The starting design was an antibody Fv modelled against an Xcc1710-like domain-containing protein from Pseudomonadota. All structures and binding effects described here were predicted by computation, and none was measured in a laboratory.

Target: MKLQPDKFDVQTISGYGPGWIGLDGEKITTSLVVGSRGQRFDWECARYSELSAAHFARLVDSGPELVLFGSGDRLRFPQPAWLQALVERRIGIETMDTAAACRTYNILAGEGRHVVAALLLESP

Starting design, numbered sequentially along each chain: VH: EVQLVQSGAEVKKPGASVKVSCKASGYTFTSYSMHWVRQAPGQGLEWIGGINPGNDYLKYRQKFQGRVTMTADTSTSTVYMELSSLRSEDTAVYYCARVTIVRIRSTVAAVIDVWGQGTLVTVSS VL: DVQVTQSPSSLSASVGDRVTITCRSSQSIDEESPFYQLSWYLHKPGKAPQLLIYEASIRASGVPDRFSGSGSGTDFTLTISSLQPEDFATYYCMQLFLGLHTFGQGTKVEIK

Structure prediction before any mutation:
């Protein structure tokens, strides 16, 4: 039995620059979570050092097949202690700088994959 | 060996519909999206849309919205494209094409790596 | 919709010639390059298209070294360093942006 086609509301990142992410024509200047099934919320962190298991736990609720962690200006892997919720749900995570995460998100979401991107934008 | 085998040529009258099939083999059908591209006589390639057979996610070029329907049958590993309200301008060779995600450095690329042999659809009075 | 324009629309060349084809996207950007991919395809009548270059400059598997791609932003180039008899075909650039695949109008390379 094949499923009827569903129209998914695919959010896409329209641009990226120093200190900002473009989402559907809006400039976002704080850390952002965006998902290919319509998820969007403030990630509530301004620096890598502020990240916690609670931040990553918020990424699993929609059941994505993959989480993309954009770690800011440069590649920084998440601490293993932060990833308990993802491990429990068997959800993979790929780590890259935020610019690469924006690009990877658009490509995977554009091909219909269920992905959530957690995008760190650090502030002084 | 990855193969995409399409249904045979069709001749249709204006206003009719056509349904072209694309049977996939040699890979996990639900792990790759399938797209349709056409070429009218004397014209370039034109992307029509795509479907993810794993979850039936669809995206159509706006020009075709309302006239095209893409479906996937996972039991036969077959994608279908149906185009309705045919006009003479819809005369073309229609290709199915698989998109593959390729890792490059720290990100990915999406490429069309396998094409079907093409299906000629002729719309004439 | 985004327009993708190739130049020239056609050209005549001899075996051994260096051939250059350009591709320009009308995709506007605010301050950074848009997040899109640019690829190149070869198409001969009666055959399926064939991927040549993806990500502007990476040759697909099995594509000869005489094919190279370059460019960034909105302007891209495909170069064939020494044209061979099998290279007479129509070449297409293709932009992928936000799940939309947009082909250029094509460049036909003919025997002089």
């Amino acid at each position: 039995m094949k499923l009827q086609p569903d129209k998914f509301d695919v959010q896409t990142i329209s641009g990226y620059g120093p200190g900002w992410i473009g989402l559907d024509g809006e400039k976002i200047t704080t850390s952002l979570v965006v998902g290919s099934r319509g998820q969007r919320f403030d990630w509530e962190c301004a620096r890598y050092s502020e990240l916690s298991a609670a931040h990553f736990a918020r990424l699993v609720d929609s059941g994505p097949e993959l989480v993309l962690f954009g770690s800011g200006d440069r590649l920084r892997f998440p601490q293993p202690a932060w990833l308990q919720a993802l491990v429990e749900r068997r959800i993979g995570i790929e780590t890259m700088d935020t610019a690469a995460a924006c690009r990877t998100y658009n490509i995977l979401a554009g091909e219909g994959r269920h992905v959530v991107a957690a995008l760190l934008l650090e502030s002084p | 060996e990855v193969q995409l085998v399409q249904s045979g040529a069709e001749v249709k009258k204006p206003g009719a519909s056509v349904k072209v099939s694309c049977k996939a083999s040699g890979y996990t059908f639900t792990s790759y999206s399938m797209h349709w591209v056409r070429q009218a006589p004397g014209q370039g390639l034109e992307w029509i849309g795509g479907i993810n057979p794993g979850n039936d996610y669809l995206k159509y070029r706006q020009k075709f919205q309302g006239r095209v329907t893409m479906t996937a049958d996972t039991s036969t590993s077959t994608v279908y494209m149906e185009l309705s309200s045919l006009r003479s301008e819809d005369t073309a060779v229609y290709y199915c094409a698989r998109v593959t995600i390729v890792r490059i450095r720290s990100t990915v690329a999406a490429v069309i790596d396998v094409w079907g042999q093409g299906t000629l659809v002729t719309v004439s009075s | 919709d985004v327009q993708v324009t190739q130049s020239p629309s056609s050209l005549s060349a001899s075996v051994g010639d260096r051939v250059t084809i350009t591709c320009r996207s009308s995709q506007s950007i605010d301050e950074e390059s848009p997040f899109y991919q640019l690829s190149w395809y070869l198409h001969k009548p009666g055959k399926a298209p064939q991927l040549l270059i993806y990500e502007a400059s990476i040759r697909a598997s099995g594509v000869p070294d005489r094919f190279s791609g370059s460019g960034s932003g909105t302007d891209f180039t495909l170069t064939i360093s020494s044209l061979q008899p099998e290279d007479f075909a129509t070449y297409y650039c293709m932009q992928l942006f936000l799940g939309l695949h947009t082909f250029g109008q094509g460049t036909k390379v003919e025997i002089k």

The Fv sat over the target helix running from Ala100 to Glu111. Heavy-chain Ser33 and His35 hydrogen-bonded to target Glu111, while heavy-chain Asn52 and Asn55 bonded to the backbone at the helix end. CDR-H3 lay along the helix, and its Arg103 formed a salt bridge with target Glu94. Light-chain Phe35 rested against target Ile13, Gly15, Tyr16 and Cys102, and light-chain Gln37 against target Ile107.

## Design 1

Heavy-chain N55S+T107G was predicted to bind more tightly than the start and became the working design. In CDR-H2, Ser55 kept the hydrogen bond to the target Gly112 backbone. In CDR-H3, Gly107 gave up threonine's packing against target Arg103 and its bond to Thr104, while the backbone of heavy-chain Ser106 gained a bond to that arginine. Light-chain Glu55 lost its salt bridge to the same residue. Glycine may have let the loop settle differently, but neither substitution was tested alone.

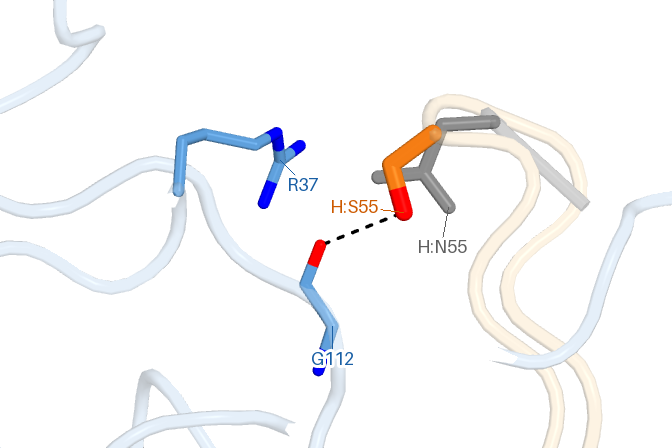
Heavy-chain N55S beside target Arg37 and Gly112, with the old side chain gray, the new one orange and target residues blue. Dashes in these pictures mark polar contacts in a single prediction; the text goes by what most predictions agree on, which may be fewer bonds.

## Design 2

Heavy-chain S106R + light-chain E31D scored level with the working design and was not kept. Arg106 traded the backbone bond to target Arg103 for a salt bridge with target Asp97, possibly an even exchange. The light-chain acid only grazed the target, at Trp20 before and Tyr16 after.

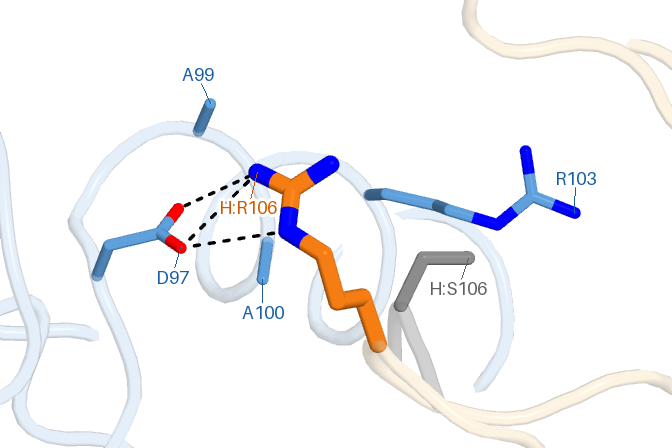
Heavy-chain S106R with target Asp97, Ala99, Ala100 and Arg103.

## Design 3

Heavy-chain S55F + light-chain S33Y was expected to reduce affinity and was dropped. Phe55 lost serine's bond to the target Gly112 backbone, instead lying against target Glu65 and Gly112 through His114 and bonding through its own backbone to Arg37. Light-chain position 33 stayed peripheral. The added packing may not have repaid the lost bond, although the tyrosine could also have been responsible.

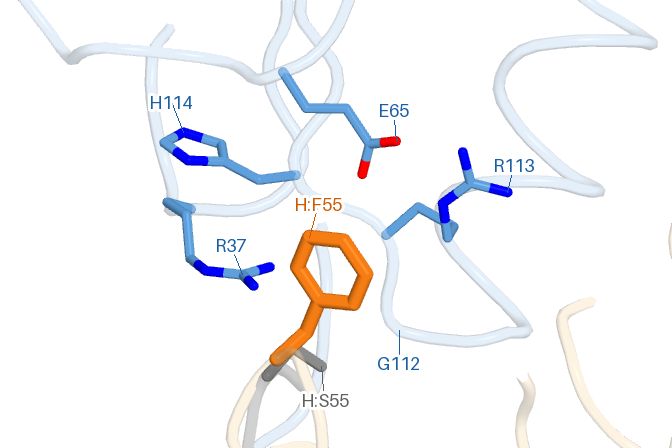
Heavy-chain S55F with target Arg37, Glu65, Gly112, Arg113 and His114.

## Design 4

Light-chain S33Y+Q37L, both in CDR-L1, scored below the working design. Tyr33 skimmed the target strand from Ser14 to Tyr16, much as serine had. Leu37, though more hydrophobic than glutamine, lost the contact with target Ile107, a plausible cause that this pair could not isolate.

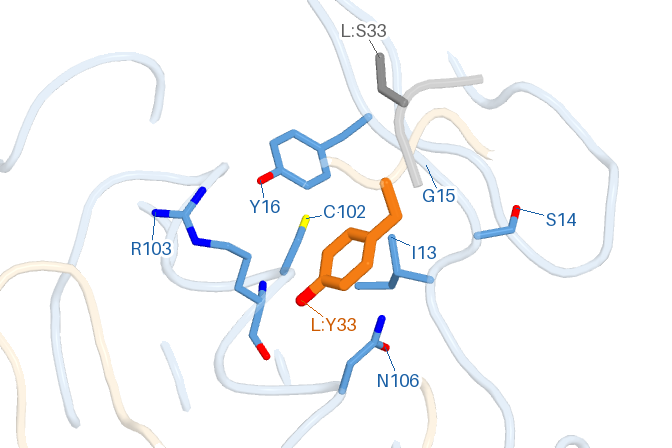
Light-chain S33Y near target Ser14, Gly15 and Tyr16.

## Design 5

With heavy-chain A110M, the Fv was predicted to bind more weakly. This CDR-H3 alanine had only brushed target Ile107 and Glu111, and methionine packed against both. However, heavy-chain Tyr57 lost its contact with target Val10 and its bond to the Gly110 backbone, suggesting that the extra bulk disturbed neighbouring contacts.

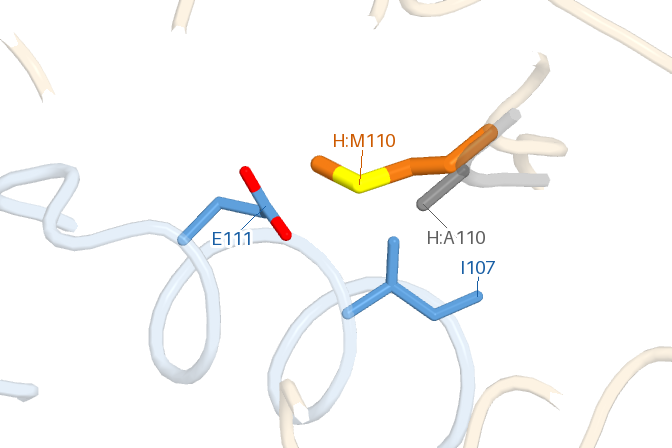
Heavy-chain A110M with target Ile107 and Glu111.

## Design 6

Heavy-chain S33N made binding less likely, by the model. The CDR-H1 asparagine kept serine's bond to target Glu111 and added one to its backbone, but heavy-chain Asn52 and Ser55 lost their bonds to the backbone of target Glu111 and Gly112. The longer side chain appeared to compete with CDR-H2 for the same site.

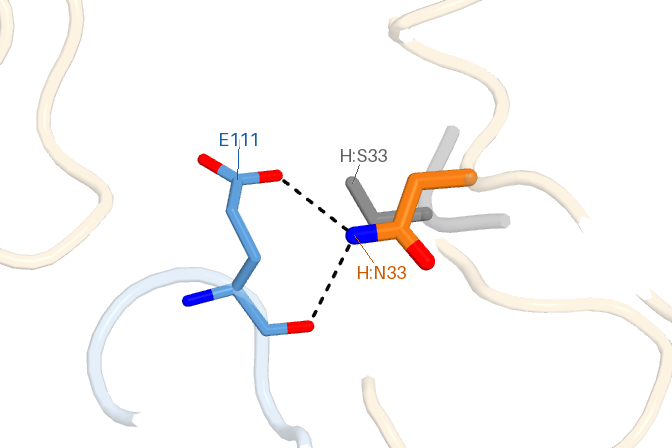
Heavy-chain S33N beside target Glu111.

## Design 7

Heavy-chain A110I scored far below the working design. Like methionine, isoleucine pressed against target Ile107 and Glu111, but here the pose shifted: heavy-chain Val99 left target Glu111, and heavy-chain Ile101 met target Arg113. A rigid, β-branched side chain was probably harder still to fit into a space suited to alanine.

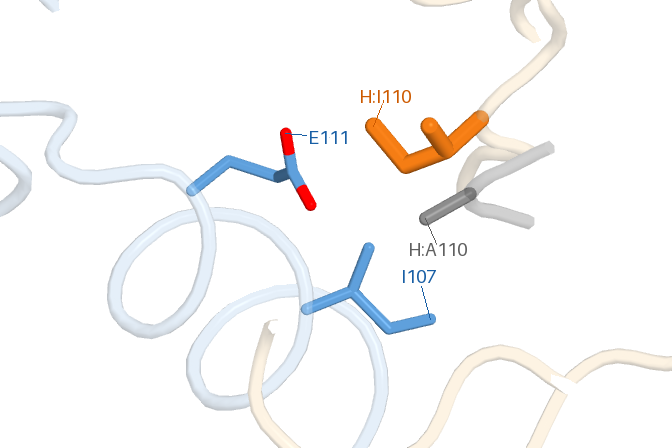
Heavy-chain A110I with target Ile107 and Glu111.

## Design 8

Heavy-chain L58I left predicted binding essentially unchanged and was not adopted. The CDR-H2 leucine had rested on target Pro5, whereas isoleucine made only glancing contact with target Lys7 and Phe8. The proline contact therefore seemed to contribute little.

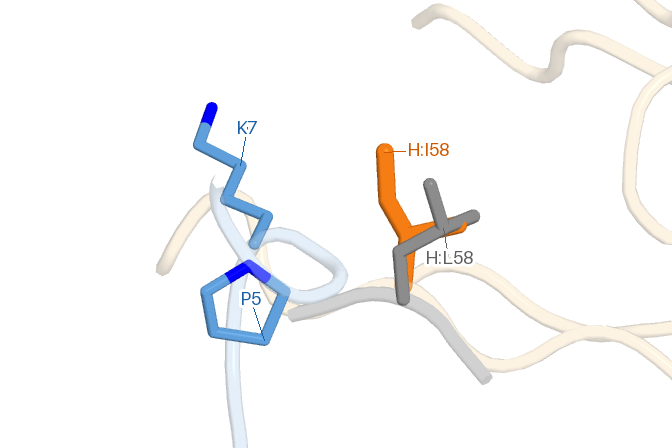
Heavy-chain L58I near target Pro5 and Lys7.

## Design 9

Heavy-chain L58T + light-chain P34I scored on a par with the working design, which was retained. Thr58 had no lasting target contact, again suggesting that packing against target Pro5 was dispensable. Light-chain Ile34, like the proline it replaced, scarcely reached target Ser14.

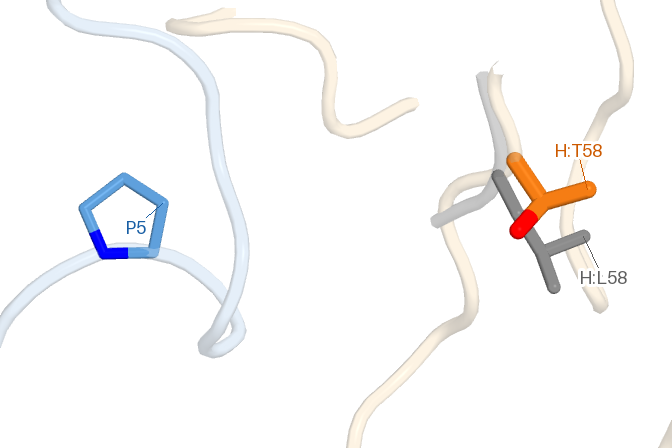
Heavy-chain L58T near target Pro5.

## Design 10

Light-chain Q37D was expected to reduce affinity. Glutamine had lain against target Ile107, and aspartate made no stable target contact. Being shorter and charged, it was probably a poor partner for this hydrophobic part of the helix.

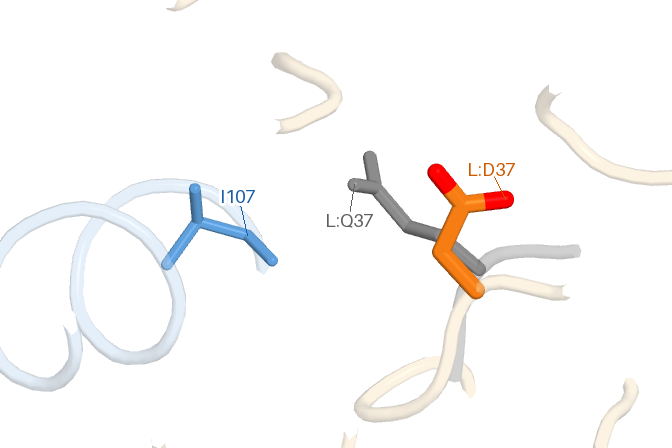
Light-chain Q37D with target Ile107.

## Design 11

Heavy-chain Y57F was predicted to bind about as tightly as the working design and was not carried forward. Phenylalanine preserved the packing against target Val10 and Gly110 through Gly112 but lost the hydrogen bond to the Gly110 backbone. The hydroxyl thus appeared to add little to what the ring provided.

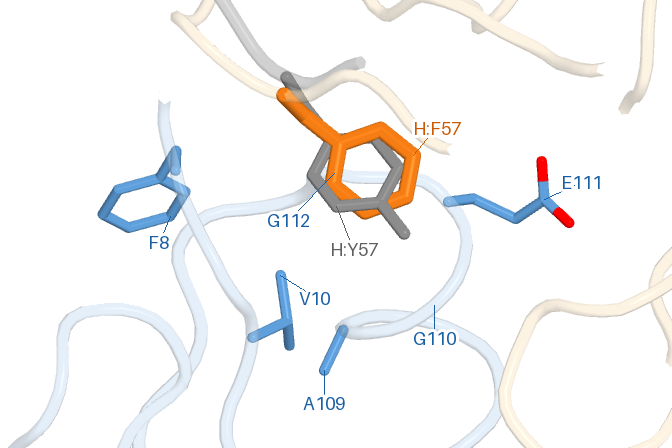
Heavy-chain Y57F with target Phe8, Val10 and Ala109 through Gly112.

## Design 12

Light-chain L38Y was expected to enhance affinity and joined the working design. Neither leucine nor tyrosine at this CDR-L1 position held a contact with the target, so the contacts did not explain the gain. The larger ring may have acted indirectly, perhaps by supporting the loop that carries light-chain Phe35 and Gln37.

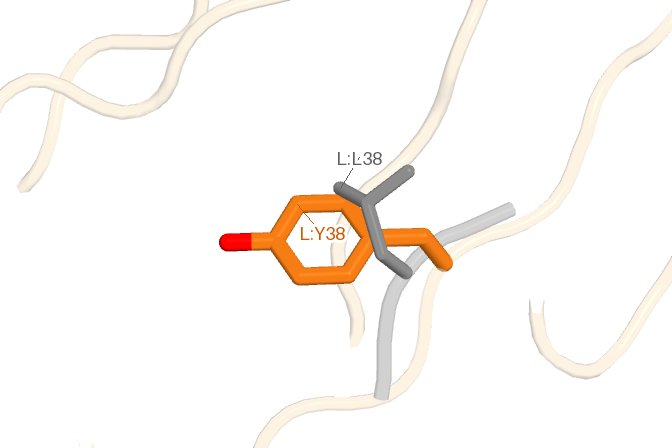
Light-chain L38Y, with no target residue close enough to be drawn.

## Design 13

Light-chain E31D+S33E scored below the new working design, in which neither position steadily touched the target. Asp31 gained packing against target Trp20, while Glu33 remained out of contact. Elsewhere, the backbones of heavy-chain Ser31 and Ser106 lost their bonds to target Arg113 and Arg103, respectively, and light-chain Pro34 left target Tyr16. These losses may have outweighed the gain.

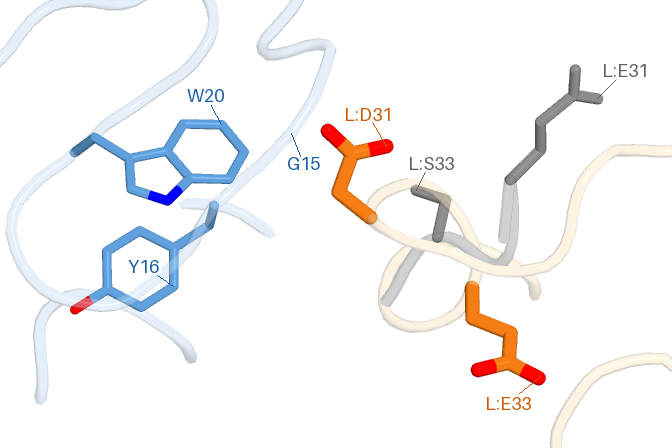
Light-chain E31D+S33E near target Gly15, Tyr16 and Trp20, with the old binder laid onto the new pose.

## Design 14

Light-chain S33E alone was predicted to bind more weakly. Glutamate gained only marginal contact with target Tyr16 and Arg103, forming no salt bridge, and heavy-chain Ser31 again lost its bond to target Arg113. This substitution could account for the preceding result, perhaps because another negative charge unsettled an already acidic loop.

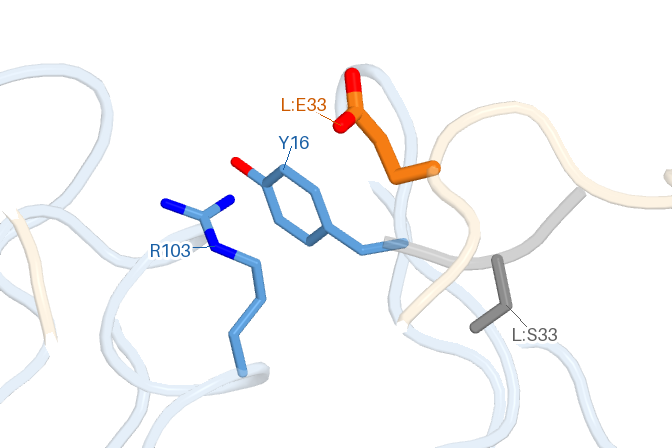
Light-chain S33E near target Tyr16 and Arg103, with the old binder laid onto the new pose.

## Design 15

Light-chain E31D alone made no appreciable difference to predicted affinity and was set aside. Aspartate again reached target Trp20, which glutamate had not, without evident benefit. This further pointed to S33E as the costly member of the pair.

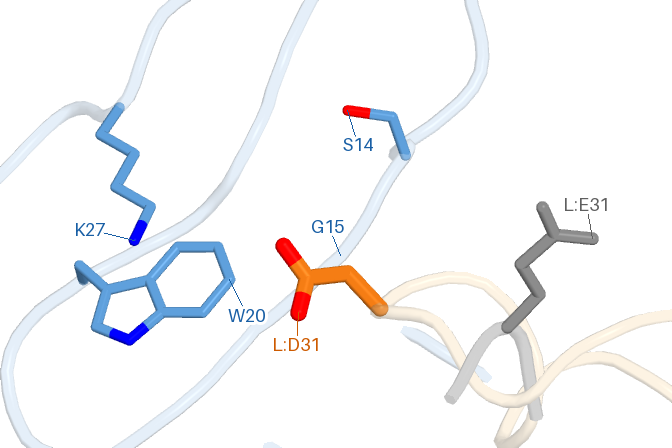
Light-chain E31D near target Ser14, Gly15, Trp20 and Lys27, with the old binder laid onto the new pose.

## Design 16

With light-chain G99N, the Fv was far less likely to bind, by the model. The CDR-L3 glycine had lightly touched target Gly110 and Glu111. Asparagine packed against Gly110, while heavy-chain Tyr57 lost its bond to that residue and light-chain Leu98 parted from target Asn106. Since the tyrosine bond had seemed dispensable, crowding or the loss of a backbone shape available to glycine was a likelier cause.

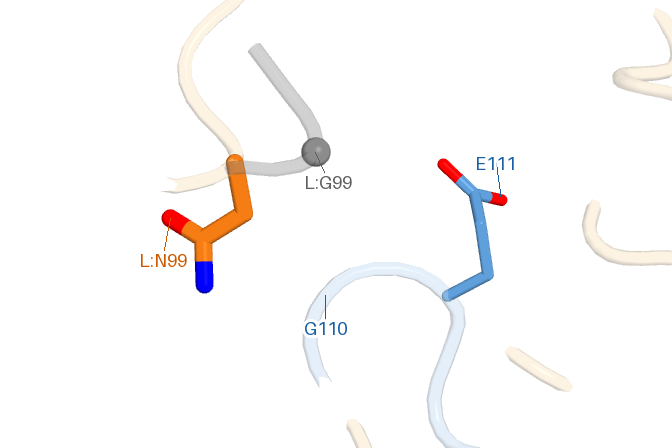
Light-chain G99N with target Gly110 and Glu111.

## Design 17

Light-chain P34L+Q37E scored below the working design. Leu34 kept proline's contact with target Tyr16, but Glu37 retained little of glutamine's contact with target Ile107. Although the two effects were not separated, every replacement of Gln37 had loosened that contact and appeared in a design predicted to bind more weakly.

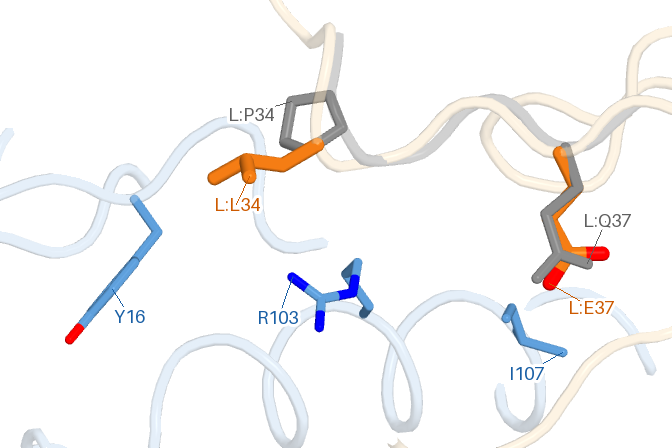
Light-chain P34L+Q37E with target Tyr16, Arg103 and Ile107.

## Final design

The best design overall was Design 12, which carried heavy-chain N55S+T107G and light-chain L38Y and was predicted to bind more tightly than the start.

Final sequence: VH: EVQLVQSGAEVKKPGASVKVSCKASGYTFTSYSMHWVRQAPGQGLEWIGGINPGSDYLKYRQKFQGRVTMTADTSTSTVYMELSSLRSEDTAVYYCARVTIVRIRSGVAAVIDVWGQGTLVTVSS VL: DVQVTQSPSSLSASVGDRVTITCRSSQSIDEESPFYQYSWYLHKPGKAPQLLIYEASIRASGVPDRFSGSGSGTDFTLTISSLQPEDFATYYCMQLFLGLHTFGQGTKVEIK

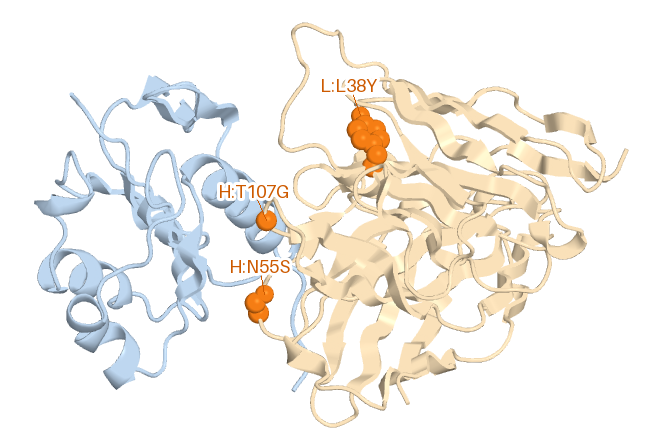
The whole final complex, with the target pale blue, the binder pale orange and side chains that differ from the start as orange spheres.

The predictions favored a binder that surrounded target Glu111 and the adjoining backbone with compact hydrogen-bonding side chains: heavy-chain Ser33, His35, Asn52 and Ser55, and light-chain His101. Aromatic rings at heavy-chain 57 and light-chain 35 supplied broad packing, with tyrosine or phenylalanine serving at the former. Heavy-chain Ile101 and Val108 and a neutral glutamine at light-chain 37 covered the target helix around Ile107 and Leu108, and heavy-chain Arg103 paired with target Glu94. Tyrosine was preferred at light-chain 38, outside the contact surface.

The model tolerated the changes tried at heavy-chain 58 and aspartate at light-chain 31. It disfavored acidic residues at light-chain 33 and 37, asparagine at heavy-chain 33 and, above all, larger side chains in place of heavy-chain Ala110 and light-chain Gly99, where new contacts came at the expense of existing ones.